# Covering a greasy sheet with a charged rim: a minibinder for a DUF503 protein

The target is a DUF503 domain-containing protein from *Desulfonauticus*, and the site poses a mixed chemical problem. Its centre is the face of a β-sheet, rich in isoleucine, valine, leucine and phenylalanine, which water covers poorly. Around that lie a helix carrying lysines and arginine, a polar loop, and a chain end with aromatic residues. A binder has to bury the greasy part without stranding charges, its own or the target's.

Target sequence: MLIGVLKIKFKLHAVFSLKEKRKIAQSLKQKIKNKYNIAIAEVNHQDSLDFLEFGIVTISNKMNQIESILKKVQNYIEAMSSEEIIEIHTDFFGY

The binder is an 85-residue minibinder built from four helices. Each candidate below changes the incumbent, the best design so far, and replaces it only if it is predicted to bind better. Both the structures and the outcomes come from computation on modelled complexes; nothing here has been measured.

Starting design, the first incumbent: SSGLSLSELEEKIRALAAEIDSQGDEFSEEELKEKLSELEELESEIMKRFPSPHGFALATALAAENEEIYEKVREAAIEAQRRSQ

Computed backbone of the complex, before any changes:
């Protein structure tokens, strides 16, 4: 059993309340969850108006599936997000 | 640090989440936000003290479950208030 992780961090511009940030985060998370069978959550920076960071986790018996799903998720986020992406990191390990 | 083990942190997080899930309608909005903040601090402690892909994955999976529990409880409270008006 293999676990793949994707960490992605956005720089937010012109966000003036945590309520506005929550709307942005929920919209992005819902779009990703609707398209891919992955776990996603906001990690770190929860009190920041300047940054939004997601953790994404997927599980598979096959490395090629981990790599494919994480690549597709990254490409989807890059294509559909209006928020500036400033960090992307992927990793995987055996469970 | 004097901290809990990884399994002890996971157990503490799951216990707090279960409290929200089972008793959430008894908490004020402010109490729910405080409990979410406590969950987020514990999840962050996992990532800080166990800075491996495994620790990150566990913290992320727990956070995803806990965000869903929090949103479910919050939505139920909003719906109940709307129905009583």
């Amino acid at each position: 059993m293999l676990i793949g992780v994707l960490k992605i961090k956005f720089k937010l511009h012109a966000v003036f309340s945590l309520k506005e940030k929550r709307k942005i985060a929920q919209s992005l998370k819902q779009k990703i969850k609707n398209k891919y069978n992955i776990a996603i959550a906001e990690v770190n920076h929860q009190d920041s108006l300047d940054f939004l960071e997601f953790g994404i986790v997927t599980i598979s018996n096959k490395m090629n599936q981990i790599e494919s799903i994480l690549k597709k998720v990254q490409n989807y986020i890059e294509a559909m997000s209006s928020e500036e992406i400033i960090e992307i990191h992927t990793d995987f390990f055996g469970y | 640090s004097s901290g809990l083990s990884l399994s002890e942190l996971e157990e503490k997080i799951r216990a707090l989440a279960a409290e929200i899930d089972s008793q959430g309608d008894e908490f004020s909005e402010e109490e729910l936000k405080e409990k979410l903040s406590e969950l987020e601090e514990l999840e962050s402690e996992i990532m800080k003290r166990f800075p491996s892909p495994h620790g990150f994955a566990l913290a992320t999976a727990l956070a995803a479950e806990n965000e869903e529990i929090y949103e479910k409880v919050r939505e139920a409270a909003i719906e109940a208030q709307r129905r009583s008006q």

## F56K

F56 sits on helix 3 of the binder, against the sheet, where it touches target residues V5, K7, V43 and G55. The change swaps its aromatic ring for a long, positively charged chain.

This candidate is predicted to bind far worse, and the incumbent stays. The model settles on no reliable placement, so there are no new contacts to read. A likely reason is that lysine brings charge into a largely greasy patch that already holds the target's K7, also positive.

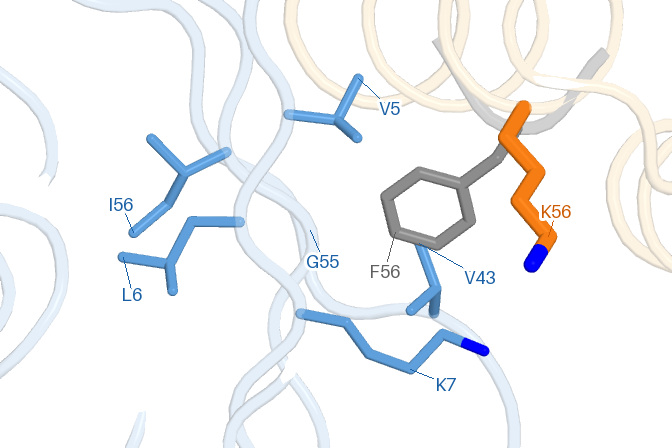
F56K, with the old side chain in gray, the new one in orange and target residues including V5, K7, V43 and G55 in blue. Here and below, any dashes link polar atoms that lie close in one sampled model; the description keeps to bonds found in a majority of the models.

## E67F

E67, on helix 4, makes a salt bridge with the target's K29, rests against A41, and uses its side chain to hydrogen-bond the backbone of E42. The change puts a phenylalanine there.

The prediction is again far worse, so the incumbent is kept. No dependable pose emerges. Phenylalanine can neither pair with the charge on K29 nor replace the side-chain hydrogen bond, which probably accounts for much of the loss.

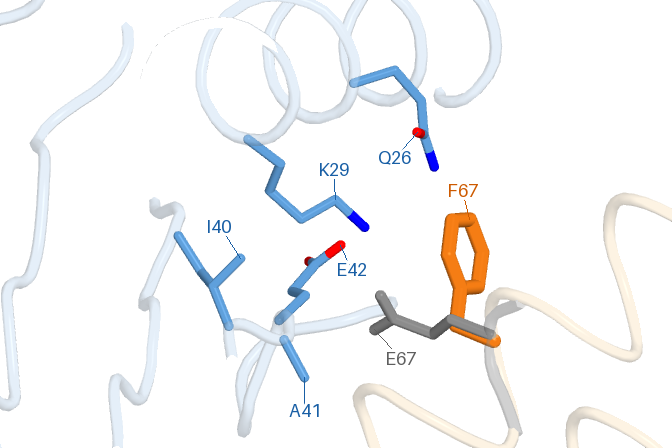
E67F, drawn with target residues Q26, K29, I40, A41 and E42.

## E43Q with F56K

Two changes come together. E43, on helix 2, has no steady contact with the target in the incumbent; F56 is the residue on V5, K7, V43 and G55.

The pair is predicted to bind far worse, and the incumbent survives. Once more the model finds no trustworthy pose. F56K has the same result on its own, so the charge it brings to the greasy patch may be enough to explain this one. What E43Q does cannot be told from here.

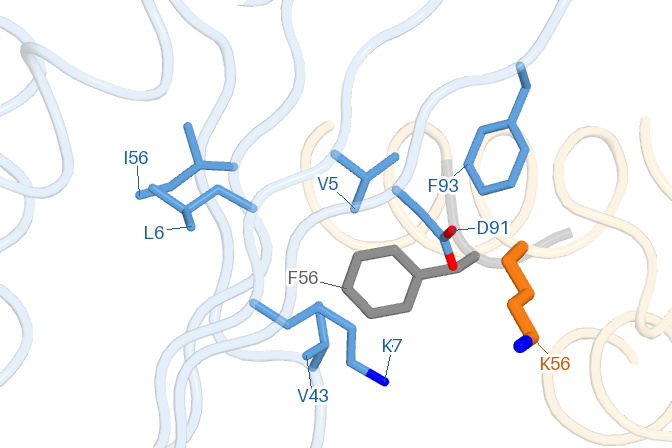
F56K in the double change, with target residues including V5, K7, V43 and F93.

## K33R with H54Q

K33, on helix 2, has no steady target contact. H54, near the start of helix 3, packs against the target's F93. The first change keeps a positive charge; the second replaces a ring with a shorter polar chain.

This candidate is predicted to bind better and becomes the new incumbent, carrying R33 and Q54. Q54 still rests on F93, while R33 now lies along the target's R22, a neighbour of like charge. That is hardly an obvious gain, so the contacts do not explain the improvement, and the two changes cannot be credited separately.

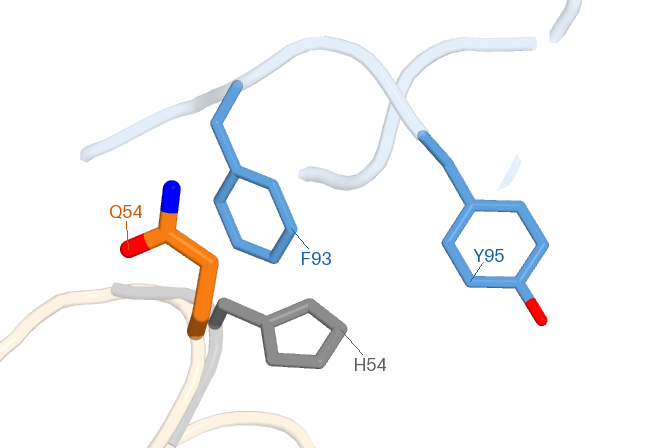
H54Q, with target residues F93 and Y95.

## L36A

L36 is on helix 2 and makes no steady contact with the target in this incumbent. The change trims it to alanine.

The candidate is predicted to bind far worse, so the incumbent holds. The pose is lost altogether. Target contacts give no explanation; one possibility is that the leucine's bulk helps the binder's own helices pack together.

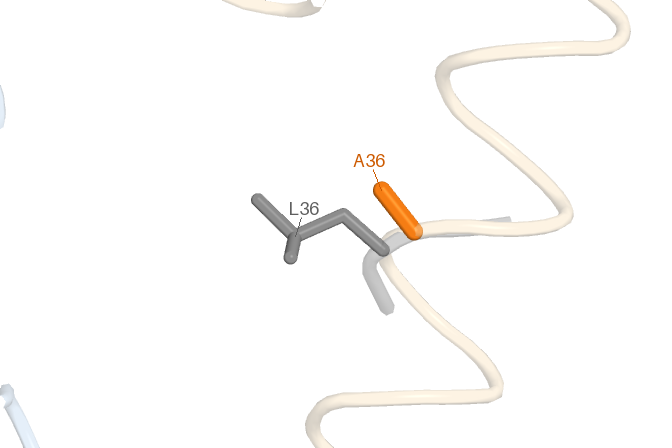
L36A, with the variant laid onto the earlier design's pose and no target residue close enough to be drawn.

## N66D

N66 lies in the loop between helices 3 and 4, without a steady target contact. The change replaces its neutral side chain with an acid of nearly the same size.

It is predicted to bind better, and D66 is carried forward in a new incumbent. D66 now packs on the target's A39, and the whole binder shifts. On helix 1, the backbones of I20 and D21 hydrogen-bond to R22, and that of D25 to K19. In exchange, R33 leaves R22 and M47 leaves V43. The gain may owe more to this new seating than to D66's own small contact.

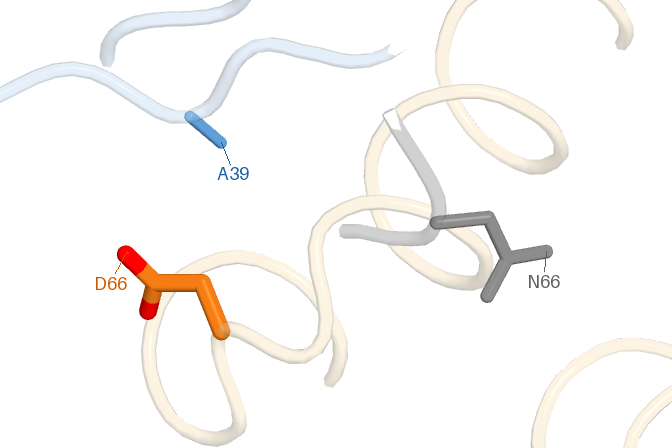
N66D, with the old binder laid onto the new pose and the target's A39 drawn.

## E79M

E79, on helix 4, packs against Y95 near the target's chain end. Methionine removes the charge but keeps a long, flexible chain.

The candidate is predicted to bind about as well as the incumbent, which therefore stays. M79 keeps the contact with Y95, suggesting that length matters more than charge at this spot.

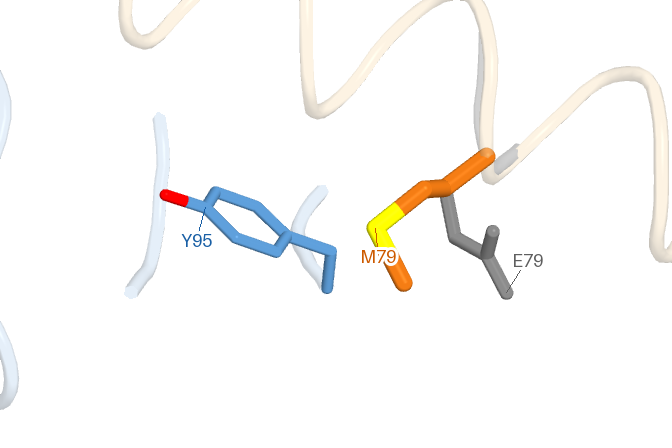
E79M beside the target's Y95.

## L32I with A64F

L32, on helix 2, packs on the target's L18 and K19. A64, at the end of helix 3, packs on A39 and I40. One change reshapes a greasy side chain; the other greatly enlarges a small one.

Together they are predicted to bind far worse, and the incumbent remains. I32 keeps L18 but loses K19. F64 has only slight contact with I40 and A41, while D66 comes off A39 and I69 off V57. The large ring may be too big for a close-fitting spot, though L32I could share the blame.

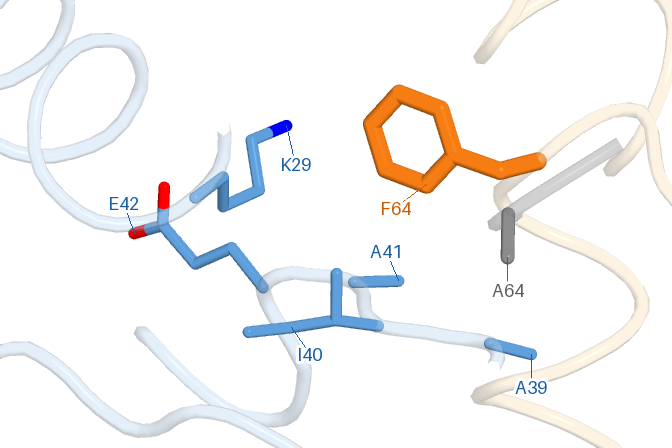
A64F, with target residues K29, A39, I40, A41 and E42.

## L32H

Here L32, the residue on L18 and K19, changes alone, to a histidine.

The result is level: it is predicted to bind neither clearly better nor clearly worse, and the incumbent stays. H32 still packs on L18 and adds R22. Elsewhere, the side chain of E29 loses its hydrogen bond to the backbone of K19, and E40 loses its contacts with Q46. The retained packing on L18 may offset some of that.

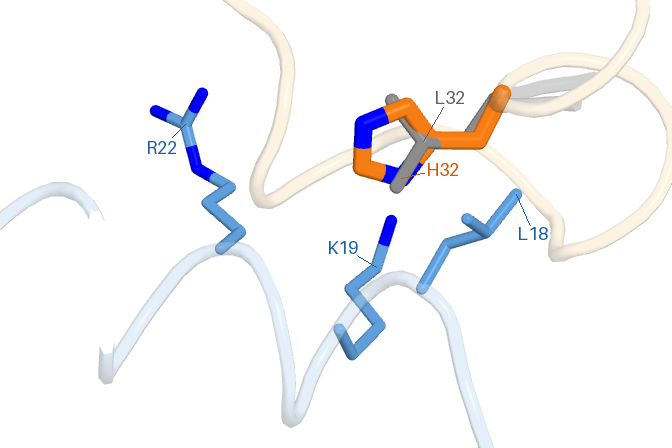
L32H, with target residues L18, K19 and R22.

## E40D with E43M

Both residues are on helix 2 and face the target's polar loop. In the incumbent, E40 packs on Q46 and its side chain hydrogen-bonds that residue's backbone, with D47, a like charge, nearby. E43 now packs on V43 and hydrogen-bonds to Q46.

The pair is predicted to bind far worse, leaving the incumbent in place. The binder takes up a different pose, in which D40 forms a salt bridge with K29 and M43 has only a slight contact with A41. Methionine is a poor substitute for an acid's hydrogen bonding, a plausible factor, but the two changes are not separated.

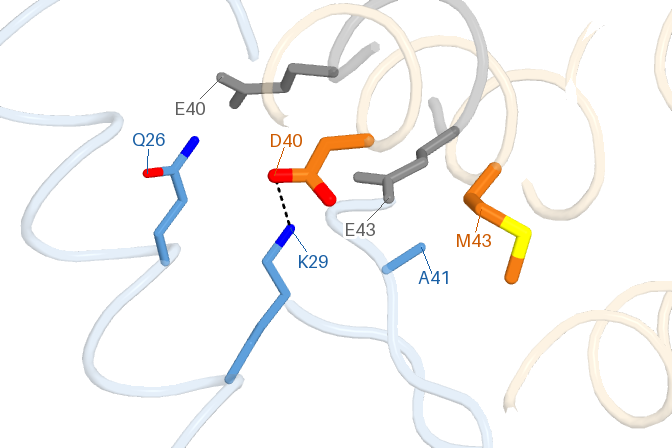
E40D and E43M, with the old binder laid onto the new pose and target residues Q26, K29 and A41 drawn.

## E43D

The same E43, with its contacts to V43 and Q46, is shortened by one carbon to aspartate.

It is predicted to bind about equally well, and the incumbent is kept. D43 holds the hydrogen bond to Q46 but gives up V43. E40's hydrogen bond to the Q46 backbone and R83's packing on Y95 also go. Keeping an acid here may be what limits the damage.

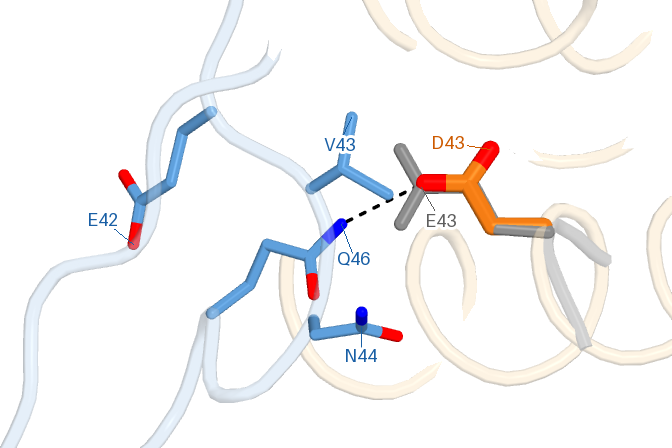
E43D, with target residues E42, V43, N44 and Q46.

## L39M

L39, on helix 2, packs on the target's Q46. Methionine is similar in size and also greasy, but more flexible.

There is no real difference in predicted binding, so the incumbent stays. M39 remains on Q46. E43's side chain gains a hydrogen bond to the backbone of N44, while T60 loses I40 and R83 loses Y95. The likeness of the two side chains fits the flat result.

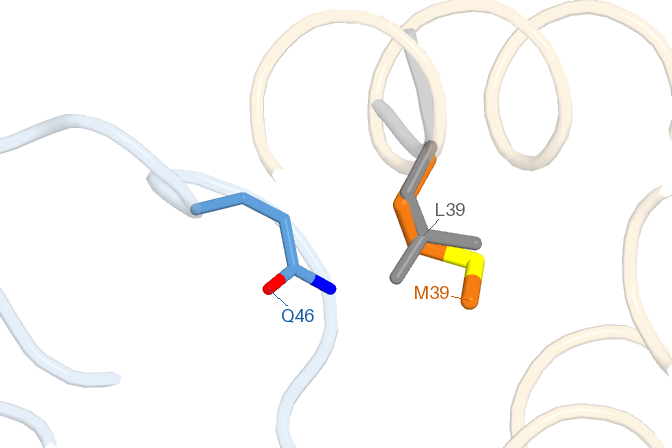
L39M beside the target's Q46.

## D21N with F56S

D21, on helix 1, hydrogen-bonds to R22 through its backbone. F56 still covers V5, K7, V43 and G55. The changes neutralise the first and shrink the second to a small polar residue.

This candidate is predicted to bind far worse, and the incumbent stands. No convincing pose remains. Serine is probably too small and too polar to cover the patch under F56, though D21N is not tested apart from it.

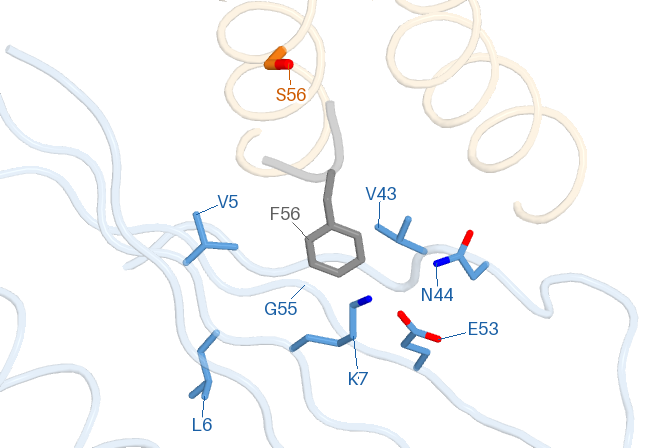
F56S, with the variant laid onto the earlier design's pose and target residues including V5, K7, V43 and G55 drawn.

## L32I with D66N

L32 rests on L18 and K19, and D66 on A39. The second change returns the loop residue to the asparagine it was earlier.

The pair is predicted to bind far worse, so the incumbent keeps D66. Neither new side chain has a steady target contact. The pose shifts: the backbone hydrogen bonds from I20, D21 and D25 disappear, R33 is again near R22, M47 returns to V43, and T60 packs on I56. Losing the helix 1 bonds may matter, but the share of each change is unknown.

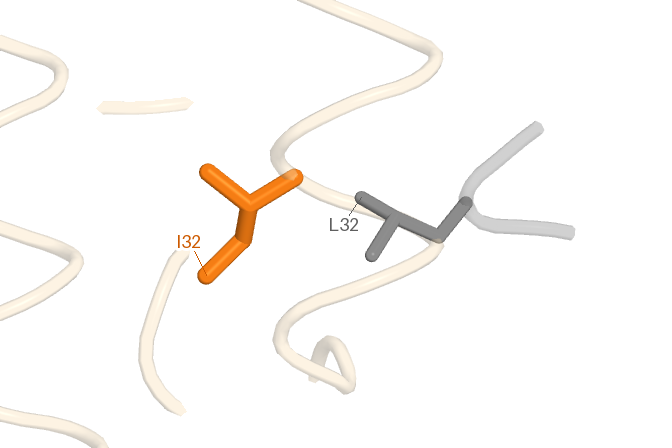
L32I, with the old binder laid onto the new pose and no target residue close enough to be drawn.

## F56M

F56 changes alone, to a side chain that is still greasy but has no ring.

It is predicted to bind far worse, and the incumbent remains. M56 finds no steady contact in place of V5, K7, V43 and G55, and R83 also leaves Y95. Without the broad aromatic ring, the patch may be harder to cover.

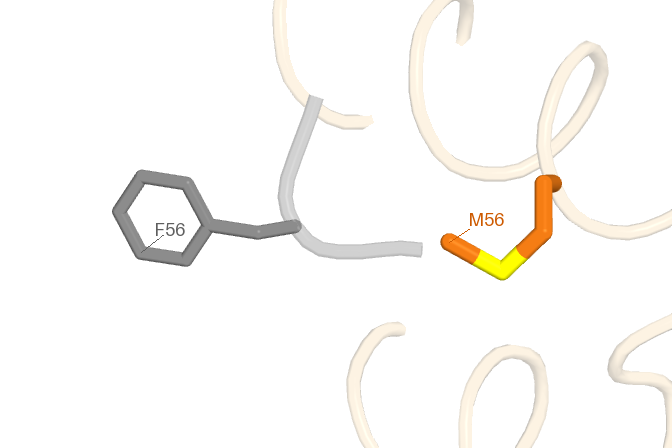
F56M, with the old binder laid onto the new pose and no target residue close enough to be drawn.

## D21L with E40D

D21 offers its backbone to R22; E40 works on Q46 with D47 close by. The changes make the first greasy and the second shorter.

Predicted binding is about the same, and the incumbent is retained. L21 keeps the backbone hydrogen bond, which does not depend directly on the side chain. D40 packs on N44 and Q46 and hydrogen-bonds to Q46 and to the backbones of H45 and Q46, still near D47.

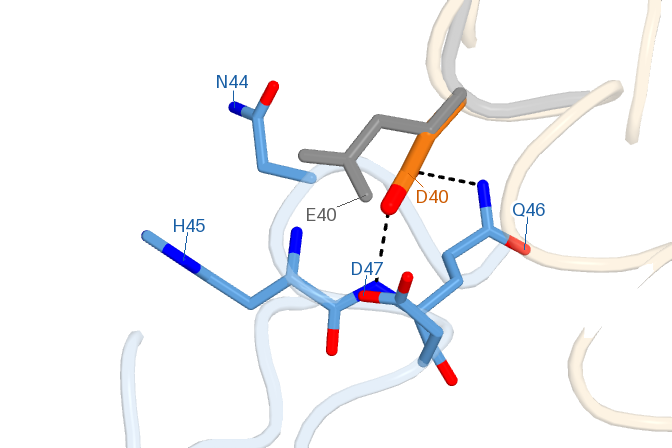
E40D, with target residues N44, H45, Q46 and D47.

## E40D with F56M

E40, on Q46, and F56, on V5, K7, V43 and G55, change together.

The outcome is predicted to be about level with the incumbent, which stays. D40 packs on N44 and Q46 and hydrogen-bonds to Q46, including its backbone. M56 this time holds K7 and V43, though not V5 or G55. That retained packing may be why methionine fares better here than alone; why it is retained is not clear from the contacts.

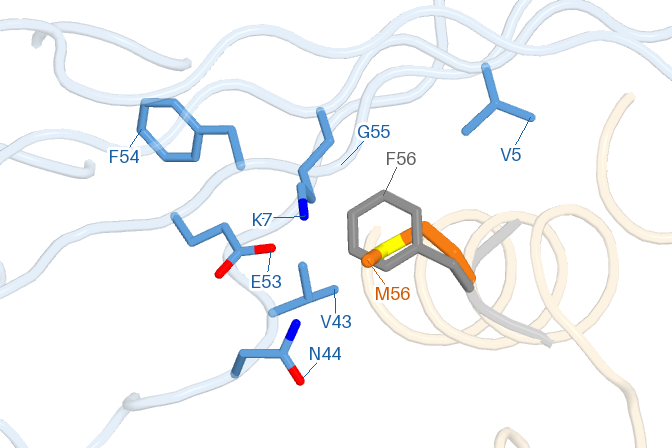
F56M in the double change, with target residues including V5, K7, V43 and G55.

## The overall best

The best design is the incumbent carrying K33R, H54Q and N66D. It is predicted to bind far better than the starting design, with a confidently modelled interface.

Final design: SSGLSLSELEEKIRALAAEIDSQGDEFSEEELREKLSELEELESEIMKRFPSPQGFALATALAAEDEEIYEKVREAAIEAQRRSQ

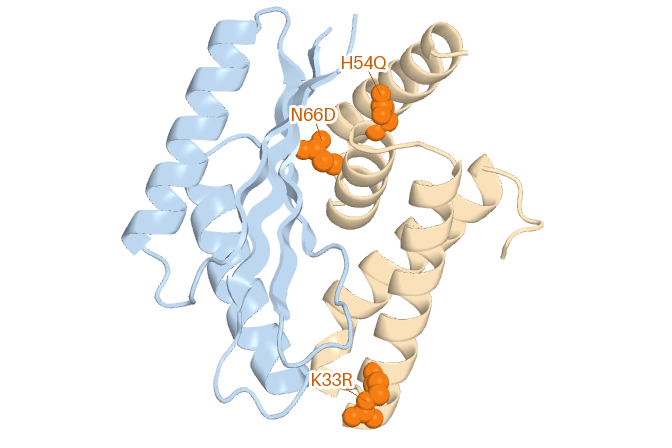
The whole final complex, with the target in pale blue, the binder in pale orange and the side chains that differ from the start as orange spheres.

## What this target wants from a binder

The predictions favor a large aromatic at position 56, over V5, K7, V43 and G55. Lysine fails there alone, and serine fails in company. Methionine is uncertain: far worse alone, level alongside E40D.

Around that greasy centre, they favor polar partners. An acid at 67 suits K29, and phenylalanine is a poor replacement. At 43, aspartate serves about as well as glutamate; methionine appears only in a failed pair. At 40, aspartate is tolerated in two pairs, so either acid seems usable near Q46.

Position 64 probably wants a small residue, although phenylalanine was tried only with L32I. Position 36 needs more bulk than alanine, even without a steady target contact at the time. Position 32 accepts histidine, while isoleucine appears only in failing pairs. Positions 39 and 79 look forgiving, since methionine changes little at either.

Aspartate at 66 is favored over asparagine, along with the seating that brings helix 1's backbone to K19 and R22. Arginine at 33 and glutamine at 54 are favored as a pair, for reasons the contacts leave open. Above all, avoid putting charge or small polar groups on the greasy centre, or giving up the acid that answers K29.